User: Here is the target, a DUF6933 domain-containing protein from Oscillibacter (possibly just one domain of it): MAMEFGYTIPLQRHLKMRTPSSAKAAVPFFCWDIHLLTIQKRKAALVMNCGSRYSILLYGMEATDWKRLPDMIQSEIRSAILREGLSEFEATRYFTLSGPLRISRPHGPESVSGLNWVIRLLLQQFSLLDDSRLSQLQIAHIMNDEIYHAAELSMRGSPREFFLMGFRCL

And here is the starting design, an 80-residue minibinder: DDDDDDSVYFYVDAIDIDITDDGTLTLTVYFYSAKDGEETEIDSVTITVSVTGLTISEIVKLIVNLLQEAIADFARRRRR

Co-folded model of the target and the binder:
């Protein structure tokens, strides 16, 4: 089992990387798709869980941030787990069970549809972007509460609800 | 169509959004195929529009419309 970060083509081009291998995502709960956006001349990384659409937004990324992107995302995921009220034990268990990190292409059409859905939510909250902070907690909180129909689960709920459900199944 | 000879999937990638200081929005939509577990970019559409004087609500509506137009345009070009 692996934690998989799927990099969209705009992100791959920004990082000047070779095309990564295909997604092998066995468990969407441990997979995240990462997308680059440029807003007001500042770079942002949108980080979305493939199983739930749970999202993290990093805005105002600098050159040094991009060099440590995989480590930064893992740290942000851990912080998000703790902010949702889960314990240090549950956060550590998530990373232990996910396994070693692997960079791949994005996790398919449903995941890409999810990214585009989250982007629309982000645009609706455009005025809340905070230039003074990398992590955009206020916007992420709003996006993670938006109700959608999760076709693969045949359920309606929010990204936060589905993400937290994933921890109950560990 | 049924005459496609491979398991090829086409989907819209994430939208590349750039709103410049002069009120210009650039929207890029990428299209991919996946064949034998290998994904490749087969096309992209870039649209540049002025959003000067538009409210946030109007900009969001414009982006949604532009995305729909890009997908329709791709579908028409693919069918030729």

Where does the binder sit?

Expert: A binder loop around positions 13 to 15 meets target H35, L115 and N116. The binder's strands reach target I9, P10, R13 and R105, while its helix lies against target L123 and Q124. All structures and binding outcomes here come from computation, not measurement.

User: What does I15V/D16S/I63D do to the starting design?

Expert: It is predicted to be harmful, and the mutant has no reliable placement on the target. Binder I15 originally touches target N116 and makes a backbone hydrogen bond to H35, while binder D16 contributes little contact. Binder I63 rests against target L123, where a charged aspartate may be a poor fit.

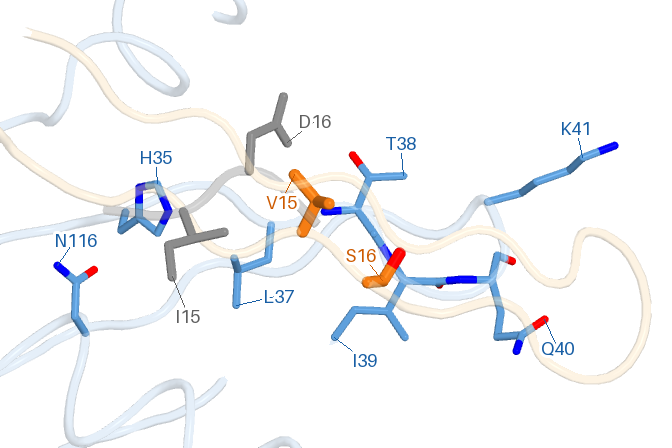
I15V/D16S on the earlier pose near target H35, T38 and N116, with old side chains gray, new ones orange and target residues blue. Dashes in these pictures mark polar contacts in a single prediction; a bond that most other predictions lack is treated as absent in the text.

User: And A14L/I15Y/Y32E/I56L?

Expert: Predicted affinity is lower, again without a dependable pose. Binder A14 nestles against target H35 and L115, so leucine may crowd that spot, especially with tyrosine next door. Y32E also removes a ring that covers target I9. The starting design remains the incumbent.

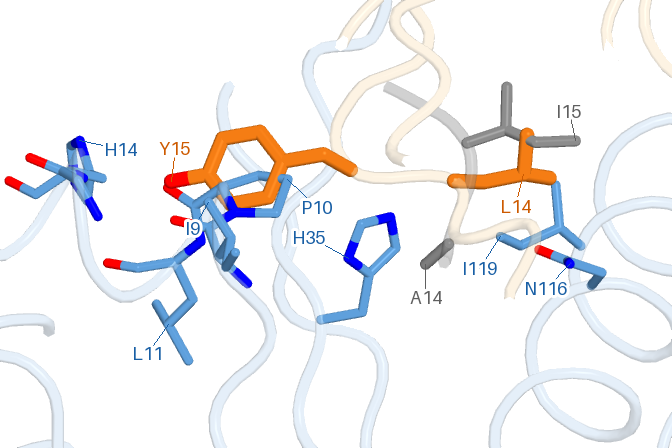
A14L/I15Y on the earlier pose near target I9, P10, H35 and N116.

User: How about V12Q/I15A/S44E/V60D?

Expert: This mutant is computed to be favorable and becomes the incumbent. In a shifted pose, binder E44 forms a salt bridge with target R13, and binder D60 trades valine's contact with target Q124 for a salt bridge with R120. Binder Q12 leans on target V112, and the backbone of binder A15 bonds to both target H35 and N116. Binder D13 gains target T8 and I9, though binder Y11 loses V112. Pairing acids with arginines plausibly helps, but no substitution is tested alone.

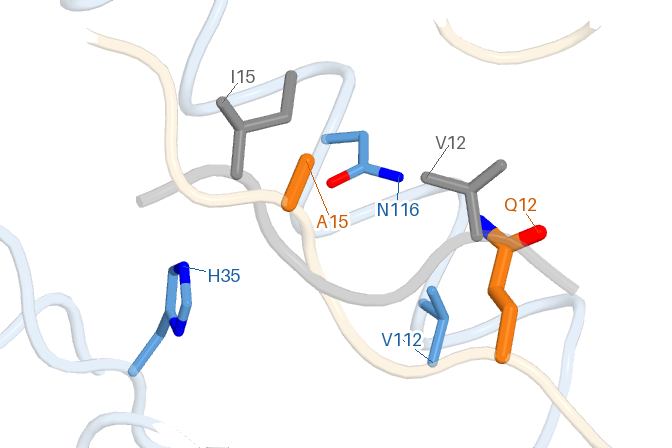
I15A/V12Q with target H35, V112 and N116.

User: What happens with G23N/Y30I/R78L?

Expert: Predicted affinity is much lower, and no convincing complex emerges. Of these binder positions, only Y30 has steady contacts, with target I9 and P10. Isoleucine may serve poorly there, although replacing a strand glycine could also affect the fold.

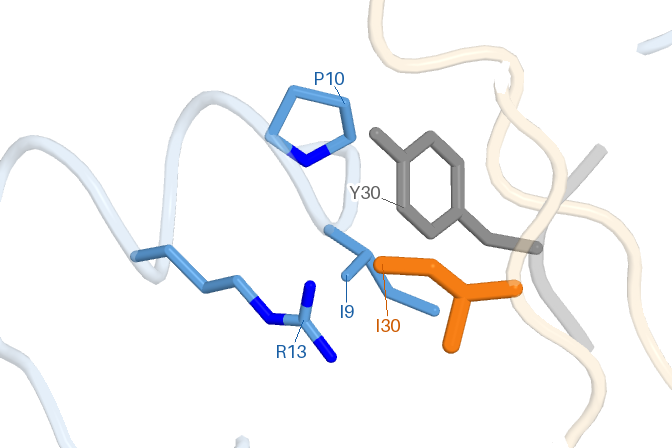
Y30I on the earlier pose beside target I9, P10 and R13.

User: What about D13E/D18E/L67A?

Expert: The combination is computed to be unfavorable. The binder adopts another pose, with E13 reaching target N116 and R120 instead of T8 and I9, and E18 pairing with target K41. Binder position 67 loses its contact with target N116. New salt bridges evidently do not guarantee a better prediction.

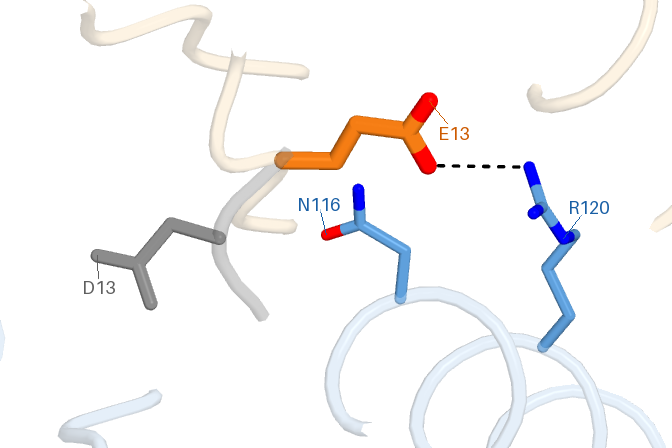
D13E near target N116 and R120, with the old binder overlaid on the new pose.

User: And Y11R/A15P/Y30I?

Expert: It is predicted to be very harmful, leaving the pose uncertain. Proline has no backbone NH, so it could disrupt the bonding of binder position 15 to target H35 and N116. Y11R puts a positive charge where tyrosine hydrogen-bonds to target R105, and Y30I again removes the ring beside target I9 and P10.

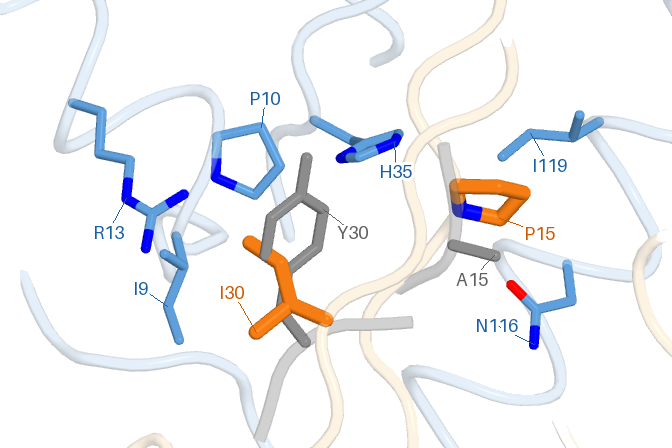
A15P/Y30I with target I9, P10, H35 and N116.

User: How does Y11S/Y30H/I42L/I63V fare?

Expert: Predicted affinity is far lower, with no trustworthy pose. In the incumbent, binder Y11 bonds to target R105, binder Y30 and I42 touch target I9, and binder I63 lies along target R120. Shortening or reshaping them together may loosen the fit in several places.

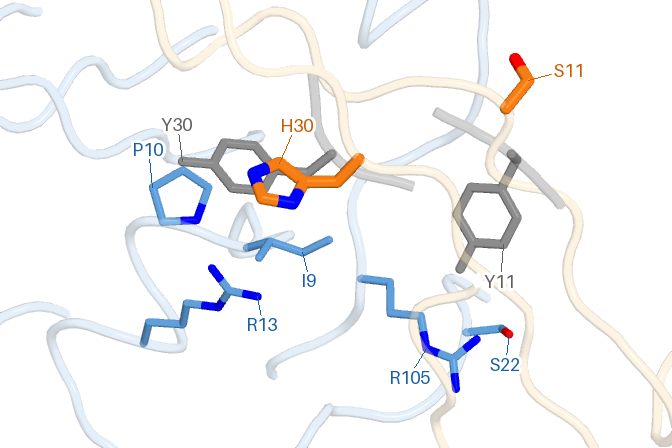
Y11S/Y30H on the earlier pose near target I9, P10 and R105.

User: What does D13S/Y30V/V64Y do?

Expert: This mutant is computed to be strongly unfavorable and cannot be placed with confidence. Serine may be too short to replace binder D13's hydrogen bond to the target I9 backbone. Valine offers target I9 and P10 less surface, while tyrosine at binder position 64 could crowd target R120.

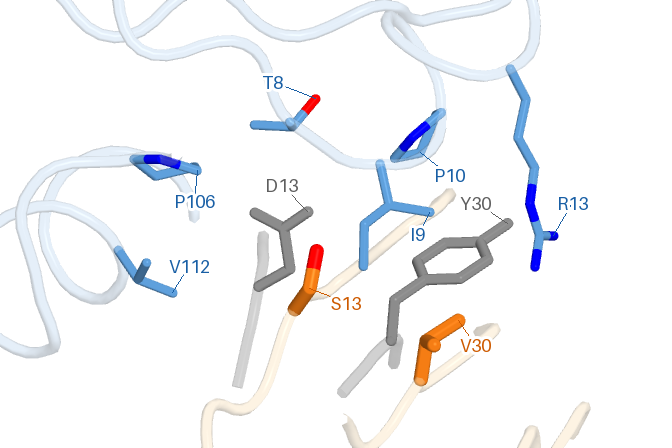
D13S/Y30V on the earlier pose near target T8, I9 and P10.

User: And D13Y/A14H/A15H/Y32F?

Expert: These substitutions are predicted to be very harmful, and the pose is unresolved. Rings replace small residues throughout the binder loop that meets target T8, I9, H35, L115 and N116, probably overfilling the space. Y32F also deletes the hydroxyl that can bond to target Q12.

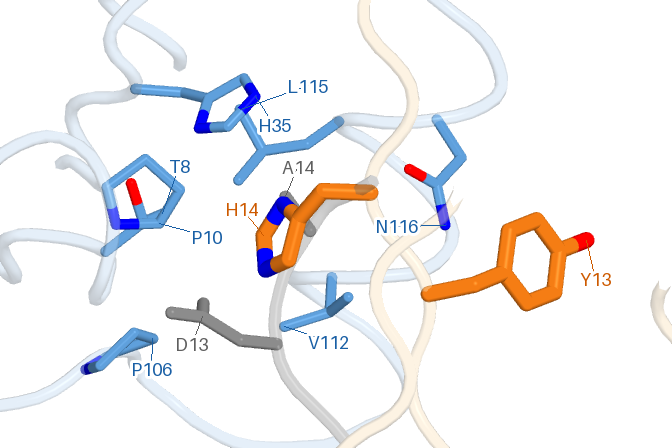
A14H/D13Y with target T8, H35, L115 and N116.

User: What about A15M/Y30R/V64A?

Expert: Predicted affinity is much higher, making this the new incumbent. Binder M15 keeps the backbone bonds to target H35 and N116, and now also lies against N116, I119 and R120. Its flexible, unbranched side chain seems suited to that helix surface. Binder R30 retains target I9 but loses P10 and brings a like charge near R13, while binder A64 only grazes target R120. Methionine is the likeliest contributor, though not isolated. Tyrosine at binder position 30 proves dispensable here.

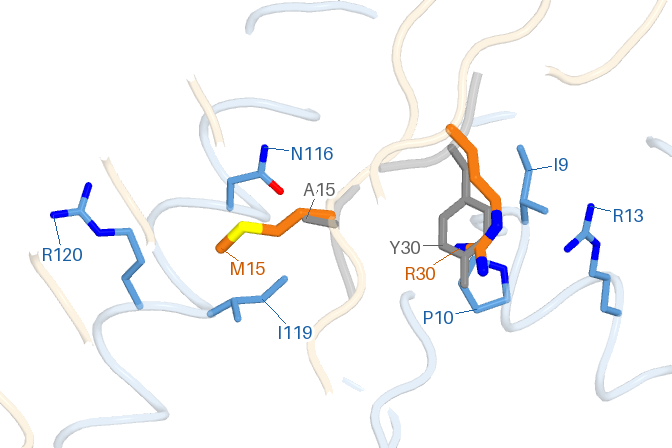
A15M/Y30R with target I9, R13, N116, I119 and R120.

User: What comes of M15A/I17M/D21E/E44D?

Expert: The result is computed to be strongly unfavorable. The binder settles differently, with A15 and M17 pairing backbone to backbone with target T38, I39 and Q40. Methionine's contacts at binder position 15 are gone, and the shorter binder D44 makes no salt bridge with target R13. Binder position 21 stays clear of the target.

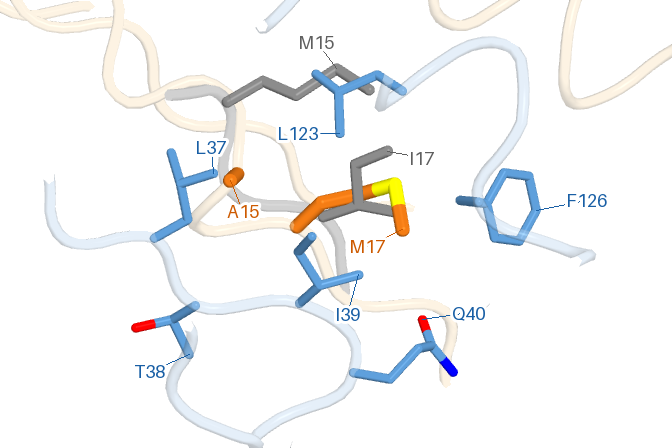
M15A/I17M near target T38, I39, Q40 and F126, with the old binder overlaid on the new pose.

User: And Q12V/R30D/K35E/E39F?

Expert: Predicted affinity is much lower. An acid at binder position 30 might be expected to attract target R13, but D30 makes no lasting contact. Binder F39 cannot form the salt bridge with target R105, and binder V12 leaves target V112. As the pose shifts, binder M15 also loses target H35 and I119.

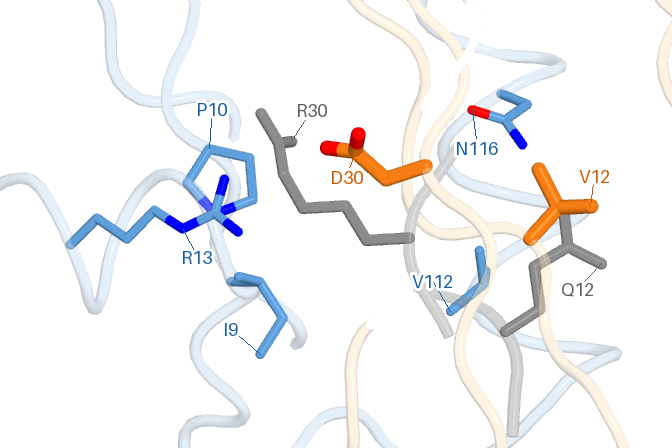
Q12V/R30D with target I9, R13, V112 and N116.

User: How about Q12H/D13N/M15T/L67N?

Expert: It is predicted to be very harmful. In a different pose, binder H12 loses target V112, binder N13 loses T8 and I9, and binder T15 pairs with the T38 backbone. Binder position 67 moves from target N116 to L123. Rewriting so much of the loop probably removes what holds it in place.

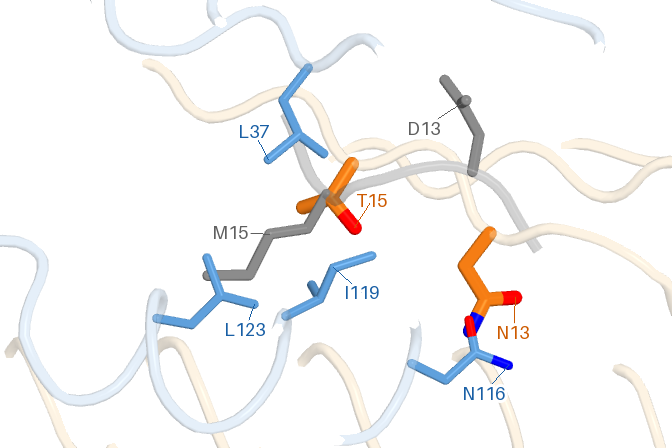
D13N/M15T near target L37, N116 and I119, with the old binder overlaid on the new pose.

User: What does Y32L/E39D/I56V/L67I do?

Expert: Though mostly conservative, these substitutions are computed to be highly unfavorable. Binder Y32 spans target I9, T19 and R105 and hydrogen-bonds to target Q12, whereas leucine merely brushes I9. Binder D39 loses the R105 salt bridge, perhaps for lack of reach. Binder V56 keeps target Q124, but binder I67 loses N116, and the shifted pose separates binder D13 from target T8 and I9.

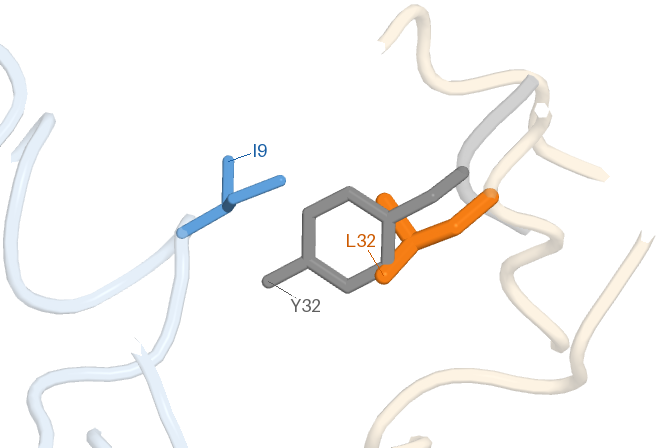
Y32L beside target I9, with the old binder overlaid on the new pose.

User: And D13V/D21S/L67A?

Expert: Predicted affinity is far lower, and the binder sits differently. Valine's side chain cannot hydrogen-bond, and binder position 13 moves from target T8 and I9 to H35 and N116. Binder A67 loses leucine's contact with target N116. Position 21 has no steady contact either way, which points toward the other substitutions.

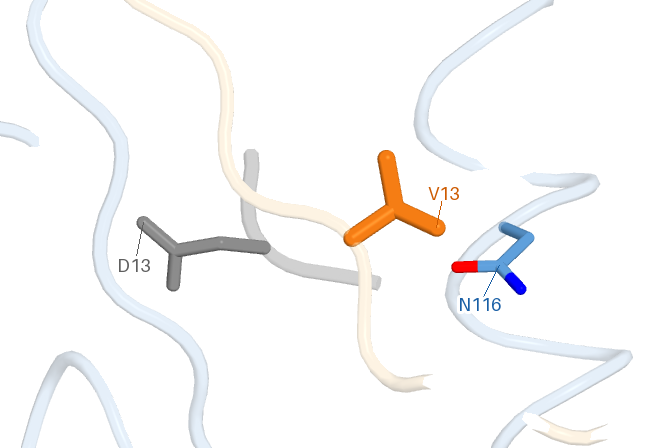
D13V beside target N116, with the old binder overlaid on the new pose.

User: What happens with M15H/D16M/Y32N/I56A?

Expert: This mutant is predicted to be very harmful. Its pose changes, with binder H15 touching target L37, I119 and L123, and binder M16 touching T38. Those contacts apparently cannot make up for the lost loop bonds to target H35 and N116, binder Y32's broad coverage, and binder I56's contact with target Q124.

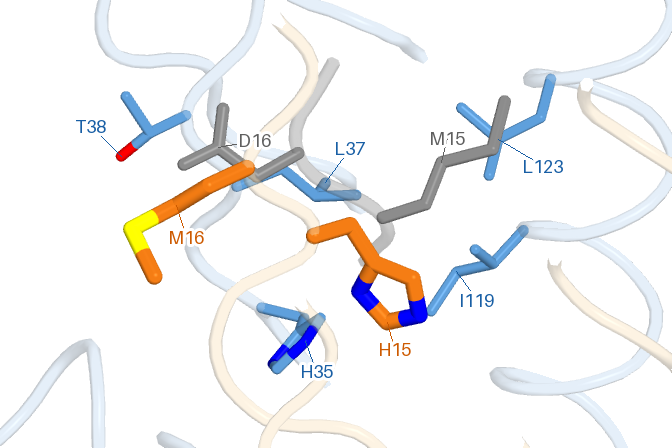
M15H/D16M near target L37, T38, I119 and L123, with the old binder overlaid on the new pose.

User: What about M15W/I42L/T52A/A64V?

Expert: It is computed to be strongly unfavorable. Binder W15 finds a hydrophobic patch of target L37, I39, I119, L122 and L123, but in another pose and without the backbone bonds to H35 and N116. Binder L42 also loses target I9. The large ring may not fit where methionine does.

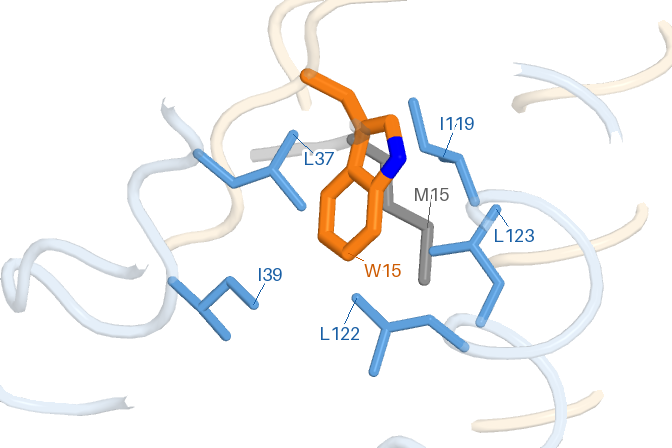
M15W near target L37, I39, I119, L122 and L123, with the old binder overlaid on the new pose.

User: And Q12V/R30S/D60I?

Expert: Predicted affinity is much lower. Binder I60 cannot form the salt bridge with target R120 and instead rests on Q124 and S127 in a new pose. Binder S30 loses target I9, and binder V12 takes up the backbone bonds to target H35 and N116, suggesting that the loop has slipped along the site.

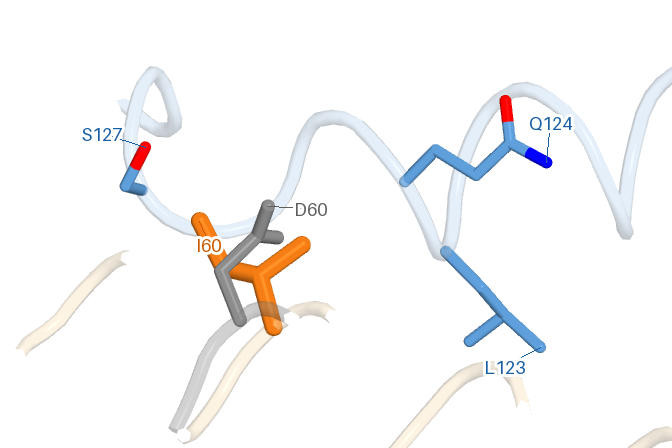
D60I near target L123, Q124 and S127, with the old binder overlaid on the new pose.

User: Which design is best overall?

Expert: The incumbent from A15M/Y30R/V64A. It differs from the start by V12Q/I15M/Y30R/S44E/V60D/V64A, with much higher predicted affinity and a confidently modelled interface.

Its sequence is: DDDDDDSVYFYQDAMDIDITDDGTLTLTVRFYSAKDGEETEIDEVTITVSVTGLTISEIDKLIANLLQEAIADFARRRRR

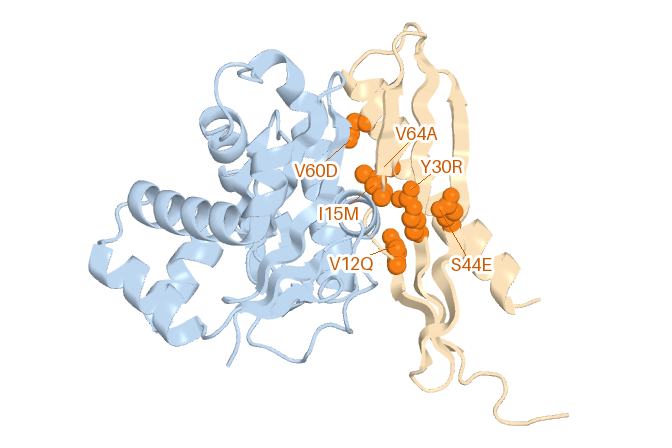
The whole final complex, with the target pale blue, the binder pale orange and side chains that differ from the start as orange spheres.

User: What does this target want from a binder?

Expert: The predictions favor a closely fitted binder loop: Q12 against target V112, D13 bonding to the I9 backbone, a small A14 beside H35 and L115, and a flexible M15 against N116, I119 and R120, its backbone bonded to H35 and N116.

Around that loop, they favor acids facing the target's arginines: binder E39 with R105, E44 with R13 and D60 with R120. Binder Y32 supplies both a ring and a hydroxyl, and joins R30 and I42 in covering target I9. On the binder helix, hydrophobic I56, I63 and L67 meet target Q124, R120 and N116, respectively.

The predictions argue against rings or proline in the loop, shortening the paired glutamates, and replacing binder D13, Y32 or L67. New contacts that come at the cost of this pose consistently fare worse. Since every mutant combines substitutions, each preference remains an inference.